Client: My target is a KANL3/Tex30 alpha/beta hydrolase-like domain-containing protein from Actinomycetota, and my binder is a nanobody.

Target: MATVRASAADLAARLEVDTDRILVGGRSMGGRMCSMAVADGLRVGGLVLVSYPLHPPGRPERLRTEHFRELDVPCLFVTGRRDAFATPAELEREVAAIPGPVTVQIIDGDHSLRRHDDEVADLVVRWLASAFEVVGA

Starting nanobody: EVQLVESGGGLVQAGGSLRLSCAASGSNISDNFMRWYRQAPGKQRELVASITSDGDTYYVDSVKGRFTISRDNAENTLYLQMNSLKPEDTAVYYCWDNDAFDNFRTYWGQGTQVTVSS

Predicted starting complex, target first:
């Protein structure tokens, strides 16, 4: 978490913008660490969480979502339909507690989402447009 | 082409009840992840309640026990039953819809005003 916060602040300073205009996120454990930093007070414009690992495979009771109730920023979850770390139903239940606007996108893949880079990138771009649609619509 | 239209707002005395409706058209909401949000003057829009595709519900602490989110699949309508209303519940209430299996479709309603007088 400290490393994520330091990196976001460094990027904002180099770009001469406030961190609340920067998206943070990542795949699997990297995304989880970003979400924990945001829950701990890192101000960002939004979270992008690809293949969020809700729990270890086979251990659905070992949830990694305690901090979700603190996520008061726009969040995009992109998760494979066959992800052993998170079924679609499990993901919906856990994100229901997130106070910020949440978008959940299930795509046809597993935890790795191999060969889905272009699809994920497109989803992120469309999500950004949708998140600000109230202004431009 | 999907539209969400909220209704049922109005002026009510503290302690009273209102039932908000969010009628959906252009899409079937029966398996969608849906939420109610509210926005008071000068404040950010905040989550009120969520309902998942399987029907599980979540409520923020400030409304838990007083508000009930539900949906009627035959009427393609989401509801928010609001009981024991307080002046701090005064806000514009918005319906929100996300179809997790049909891409990234997310939609907002136009809002319905709820005013709770003391």
């Amino acid at each position: 978490m400290a490393t994520v916060r330091a990196s976001a602040a460094d990027l904002a300073a180099r770009l001469e913008v406030d961190t609340d205009r920067i998206l943070v996120g990542g795949r699997s454990m990297g995304g989880r660490m970003c979400s924990m930093a945001v829950a701990d007070g890192l101000r960002v414009g939004g979270l992008v969480l690809v293949s969020y690992p809700l729990h270890p495979p086979g251990r659905p009771e070992r949830l990694r979502t305690e901090h979700f109730r603190e996520l008061d920023v726009p969040c995009l979850f992109v998760t494979g339909r066959r992800d052993a770390f998170a079924t679609p139903a499990e993901l919906e239940r856990e994100v229901a507690a997130i106070p910020g606007p949440v978008t959940v996108q299930i795509i046809d893949g597993d935890h790795s989402l191999r060969r889905h880079d272009d699809e994920v990138a497109d989803l992120v771009v469309r999500w950004l447009a949708s998140a600000f649609e109230v202004v431009g619509a | 082409e999907v539209q969400l239209v909220e209704s049922g707002g109005g002026l009510v005395q503290a302690g009273g009840s209102l039932r908000l409706s969010c009628a959906a058209s252009g899409s079937n909401i029966s398996d969608n992840f849906m939420r109610w949000y509210r926005q008071a003057p000068g404040k950010q829009r905040e989550l009120v309640a969520s309902i998942t595709s399987d029907g599980d519900t979540y409520y923020v602490d400030s409304v838990k026990g007083r508000f009930t989110i539900s949906r009627d699949n035959a009427e393609n309508t989401l509801y928010l039953q609001m009981n024991s209303l307080k002046p701090e519940d005064t806000a514009v209430y918005y319906c929100w819809d996300n179809d997790a299996f049909d891409n990234f479709r997310t939609y907002w309603g136009q809002g319905t005003q709820v005013t709770v007088s003391s």

How does it sit?

Consultant: All structures and binding changes here are computed by a model, not measured. Numbering is sequential, without an antibody scheme.

In CDR1, Phe33 rests on target Val95, Ala96, Val102 and Val104, while Arg35 hydrogen-bonds to the backbone of target Ala96, Ile98 and Gly100. CDR2 covers the target's helix from Glu92 to Ala97. CDR3 follows the strand from Val102 to Gln105 and reaches Leu123 on another helix.

Client: What happens with isoleucine in place of Thr52, histidine in place of Asn98 and isoleucine in place of Ala100?

Consultant: A large predicted gain, making this the best design so far. Ile52 keeps threonine's contact with target Glu92 and adds Arg93. His98 retains the hydrogen bond to target Val104's backbone and adds packing against Thr103 and Val104. Where alanine only grazed the target, Ile100 lies against Val104 and Ile106, pairing backbones with the latter. Burying more nonpolar surface probably helps, though no mutation can be credited alone.

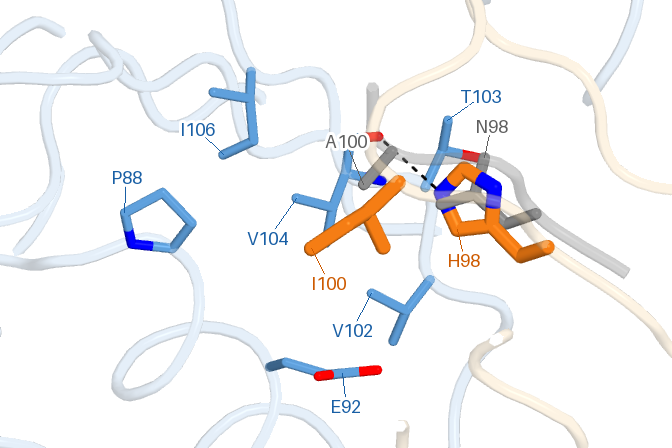
Ile100 and His98 near target Val104 and Ile106, with old side chains gray, new ones orange and target residues blue. Only one of the repeated predictions is pictured each time, with dashes for its possible hydrogen bonds; a bond that most other predictions lack is treated as absent in the text.

Client: Building on that, what about glutamine in place of both Ile52 and Tyr58, and histidine in place of Thr106?

Consultant: That is expected to reduce affinity sharply. No reliable binding arrangement emerges, so the new contacts are unknown. Ile52 and Tyr58 covered the target helix, the tyrosine lying over Ala96 and Ala97, which flexible, polar glutamine may cover poorly. Thr106 had little contact to lose.

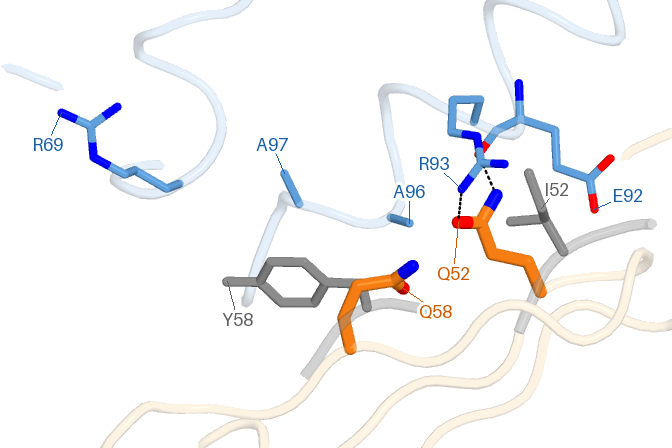
Glutamines at binder positions 52 and 58, with target Glu92, Arg93, Ala96 and Ala97.

Client: And tyrosine in place of Arg35, with isoleucine in place of Phe101?

Consultant: A large predicted loss, with no dependable placement of the nanobody. Arg35 bonded to the target backbone at Val95, Ala96, Ile98 and Gly100, where the helix ends. Arginine can donate hydrogen bonds to several exposed carbonyls, which tyrosine cannot match. Phe101's contacts with target Arg81 and Ile106 may matter too.

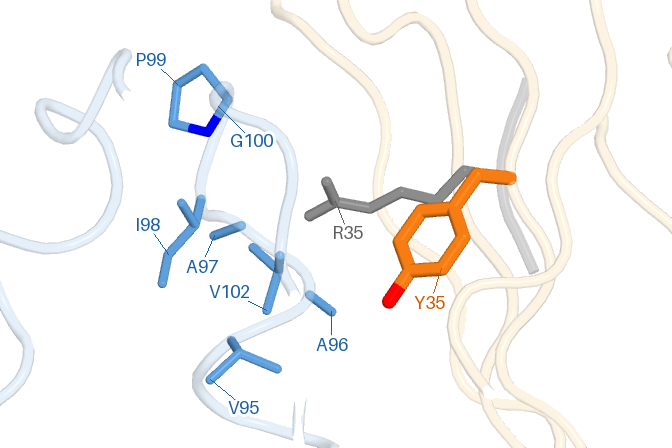
Tyrosine in place of Arg35, overlaid on the earlier pose beside target Val95 through Gly100.

Client: What about tryptophan in place of Phe104 and serine in place of Thr106?

Consultant: This round is expected to reduce affinity. Phe104 nestled among target Leu76, Thr103, Leu123, Arg126 and Trp127, its backbone bonding to Gln105. Tryptophan keeps only Arg126, suggesting it is too bulky for that largely hydrophobic patch. Ser106 loses a faint touch on target Thr103.

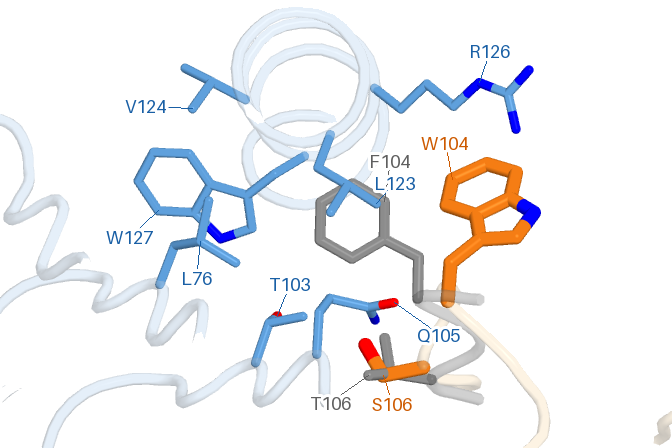
New Trp104 and Ser106, with target Thr103, Leu123, Arg126 and Trp127.

Client: Isoleucine in place of Arg35 and glutamate in place of Tyr58?

Consultant: The predicted loss is large, and the complex cannot be modelled with confidence. Isoleucine's side chain cannot replace arginine's hydrogen bonds, and glutamate would put a charge where a ring covered target Ala96 and Ala97. Either could be responsible.

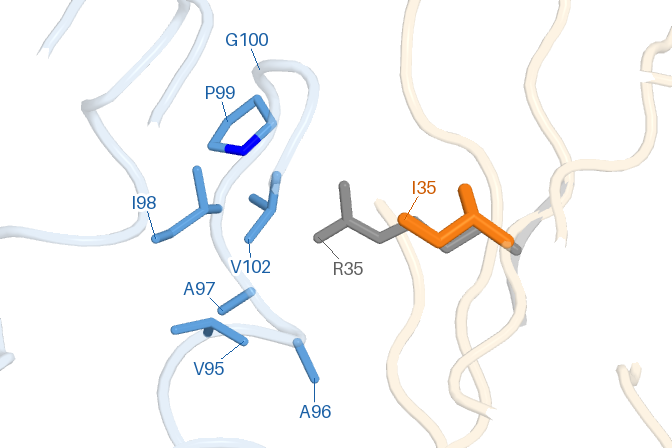
Isoleucine in place of Arg35, overlaid on the earlier pose near target Ala96, Ile98 and Gly100.

Client: How about asparagine in place of both Asp31 and Arg35, with histidine in place of Asp56?

Consultant: These mutations are expected to reduce affinity greatly. Asn35 makes no lasting contact, probably being too short to reach the backbone that arginine held. His56 hydrogen-bonds to and leans on target Arg93, but the salt bridges from binder Asp56 and Asp54 disappear. Asn31 gives up only a marginal contact with target Glu92.

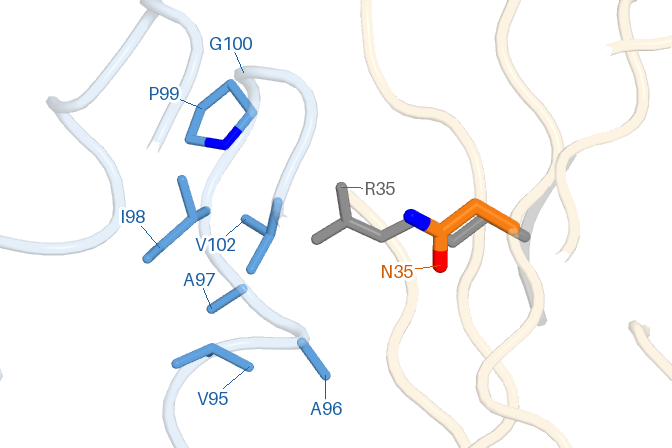
Asparagine in place of Arg35, with target Val95, Ala96, Ile98 and Gly100.

Client: Methionine in place of both Tyr58 and Ile100, plus threonine in place of His98?

Consultant: A large predicted loss, without a trustworthy structure. Tyr58 covered the target helix, while His98 and Ile100 held the strand around Val104. Flexible methionines and a shorter threonine may fit those surfaces less snugly.

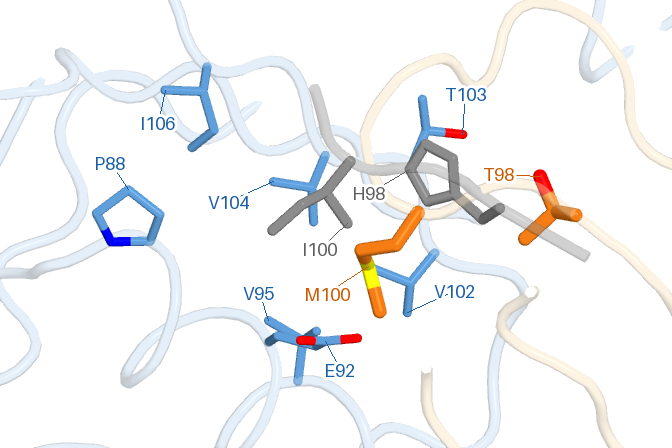
New Met100 and Thr98, with target Thr103, Val104 and Ile106.

Client: What of asparagine in place of Ser50, and leucine in place of both Ile100 and Asn103?

Consultant: That brings a predicted loss. Asn50 preserves serine's contacts with target Ala96. Leu100 touches target Glu92 and Val104 but loses the backbone pairing with Ile106. Leu103, unlike the peripheral asparagine, enters the patch around target Leu123 and Trp127 and takes over binder Phe104's backbone bond to Gln105. The loop seems to shift, trading old contacts for new.

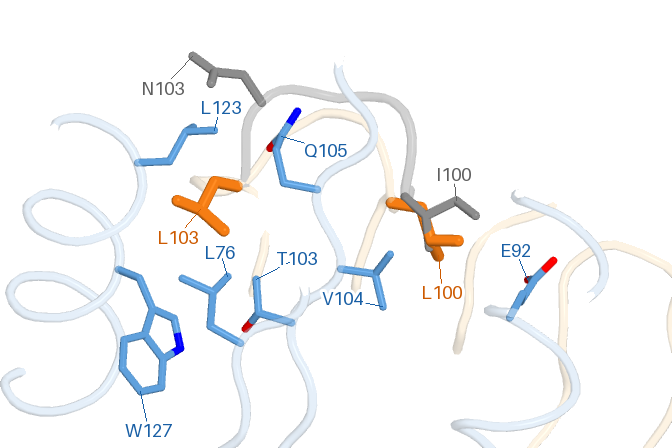
Leucines at binder positions 103 and 100, with target Val104, Gln105, Leu123 and Trp127.

Client: And methionine in place of both Arg35 and Ser50?

Consultant: This is expected to reduce affinity steeply, and no convincing pose is found. Both original residues hydrogen-bonded to target Ala96's backbone. Methionine has length but no side-chain donor, so reach alone seems insufficient.

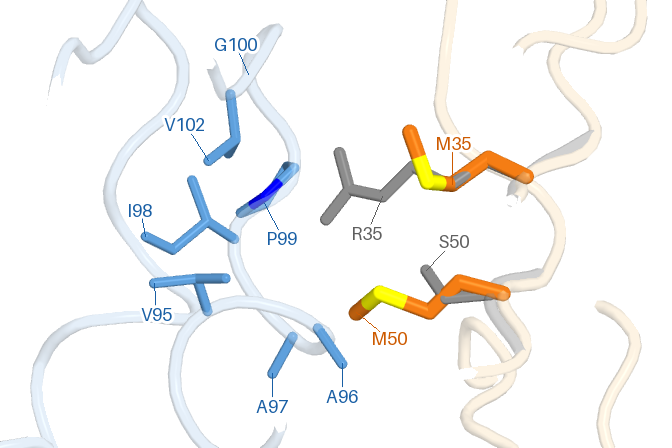
Methionines at binder positions 35 and 50, overlaid on the earlier pose around target Ala96.

Client: Tyrosine in place of His98 and tryptophan in place of Ile100?

Consultant: Another large predicted loss, with the binding geometry unresolved. The old residues lay against target Thr103, Val104 and Ile106, and bigger rings might push the loop beyond hydrogen-bonding distance.

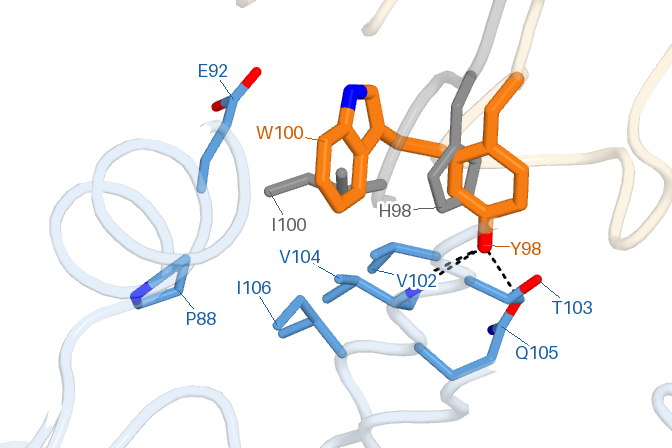
New Trp100 and Tyr98, with target Val102 through Ile106.

Client: What about serine in place of Asn103 and tyrosine in place of Arg105?

Consultant: The pair is expected to enhance affinity and joins the best design so far. Ser103, like asparagine, only skims the target. Tyr105 brushes target Arg126, where arginine had no stable contact, so removing a like charge may help. Elsewhere the changes are mixed: binder Phe101 moves from target Arg81 to Glu92 and Phe104 gains packing on Gln105, while His98 and Ile100 lose some.

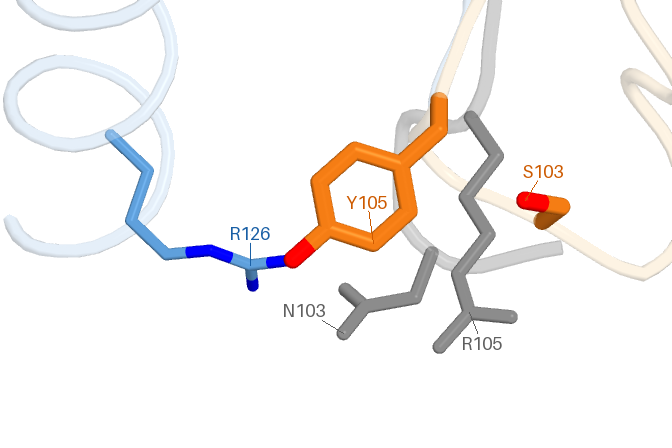
New Ser103 and Tyr105 near target Arg126, with the old binder overlaid on the new pose.

Client: From there, asparagine in place of Asp31 and glycine in place of Asp99?

Consultant: A predicted gain, and both are carried forward. Neither new residue holds the target, and of the old pair only Asp31 grazed it, at Glu92, so their contacts don't explain this. Framework Trp108 does gain contact with target Val134. Less negative charge or a more pliable CDR3 might contribute.

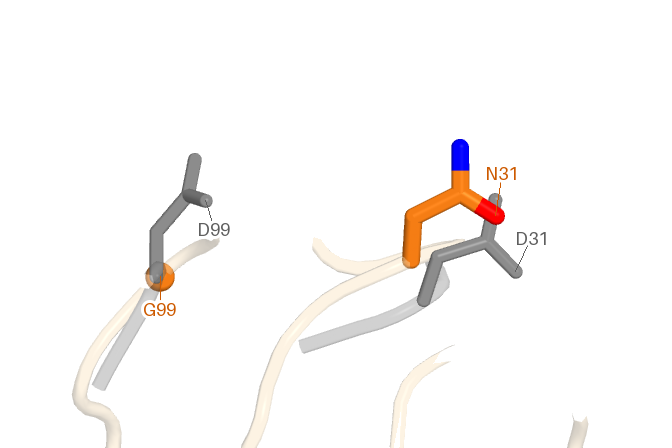
New Asn31 and Gly99, with no target residue near enough to draw.

Client: Serine in place of both Asn28 and Asp102?

Consultant: Predicted affinity is essentially unchanged, so neither is kept. These loop positions make no persistent target contact before or after.

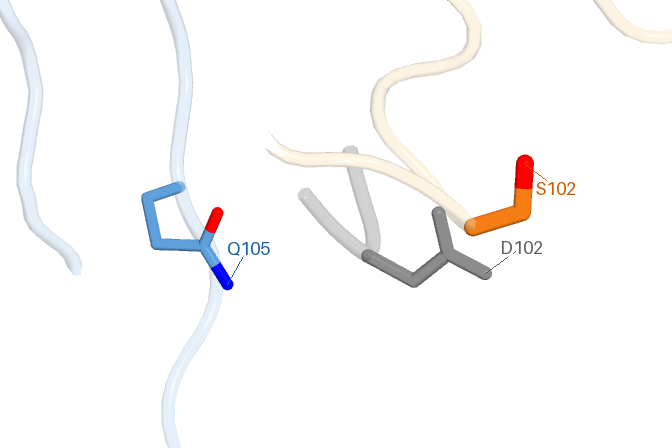
Serine in place of Asp102, with target Gln105.

Client: Histidine in place of Asn32, tyrosine in place of Phe101 and serine in place of Asp102?

Consultant: Together they give a predicted loss. Tyr101 leaves target Glu92 for Val104 and Ile106, gaining a backbone bond, while binder Phe104 loses target Thr103. Ser102 now skims target Gln105, and position 32 stays off the interface. The contacts offer no clear cause.

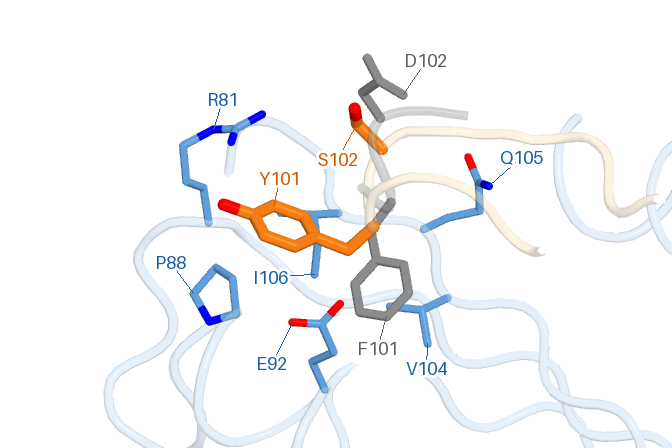
New Tyr101 and Ser102, with target Glu92, Val104, Gln105 and Ile106.

Client: And serine in place of Asn28 with tyrosine in place of Phe101?

Consultant: No appreciable change is predicted, so the best design so far stands. Position 28 remains out of contact, and Tyr101 exchanges target Glu92 for Pro88 and Ile106. Binder Phe104 again loses target Thr103, so the previous round's loss more likely involves His32 or that particular combination.

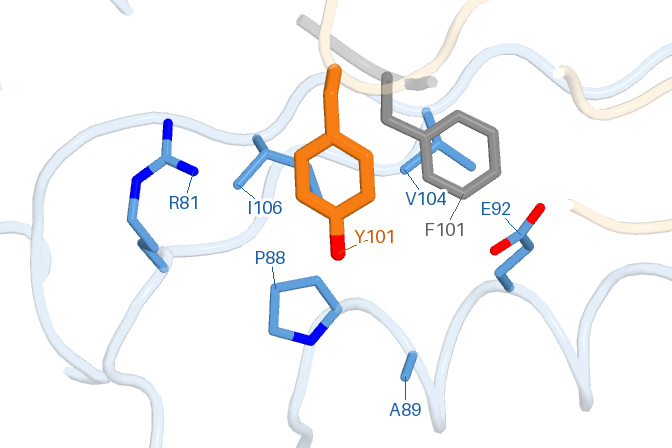
Tyrosine in place of Phe101, with target Pro88, Glu92 and Ile106.

Client: Glutamate in place of both Ser50 and Phe101, with phenylalanine in place of His98?

Consultant: That is expected to reduce affinity severely, leaving no credible pose. The glutamates would face target Ala96's backbone and Glu92, probably poor neighbours for negative charge. Phenylalanine's ring also cannot hydrogen-bond to target Val104's backbone as histidine's can.

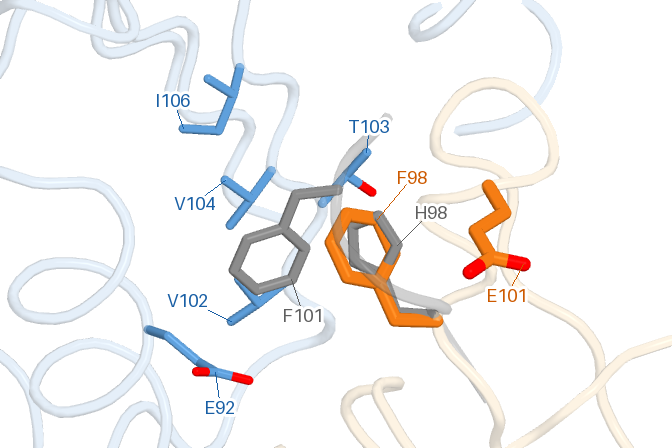
New Glu101 and Phe98, overlaid on the earlier pose near target Glu92, Thr103 and Val104.

Client: Which design comes out best overall?

Consultant: The one carrying Asn31, Ile52, His98, Gly99, Ile100, Ser103 and Tyr105. It has a confidently modelled interface and a large predicted gain over the start.

Final nanobody: EVQLVESGGGLVQAGGSLRLSCAASGSNISNNFMRWYRQAPGKQRELVASIISDGDTYYVDSVKGRFTISRDNAENTLYLQMNSLKPEDTAVYYCWDHGIFDSFYTYWGQGTQVTVSS

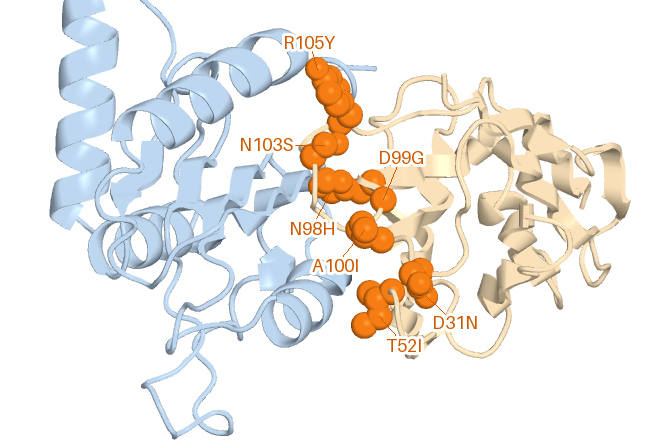
The final complex, with the target pale blue, the binder pale orange and side chains changed from the start as orange spheres.

Client: So what does this target want from a binder?

Consultant: The predictions favor hydrogen bonds to its exposed backbone, surrounded by closely fitting nonpolar side chains. Binder Arg35 and Ser50 supply those bonds at the helix end around target Ala96, and His98 does so at target Val104. Along the helix, they favor aromatic Phe33 and Tyr58 over the small hydrophobic residues, Ile52 against target Glu92 and Arg93, and Ser53 bonding to Glu92. In CDR3, Phe104 suits the patch by target Leu123 and Trp127, and position 101 accepts phenylalanine or tyrosine. Ile100 arrived with the largest gain, though it is not a main contact in the final model. Shedding peripheral charges at 31, 99 and 105 also accompanied gains.

They disfavor replacing Arg35, Tyr58 or His98, putting tryptophan at 100 or 104, and setting glutamate against the helix. Every round combined mutations, so these preferences are inferences, with keeping Arg35 the most repeatedly supported.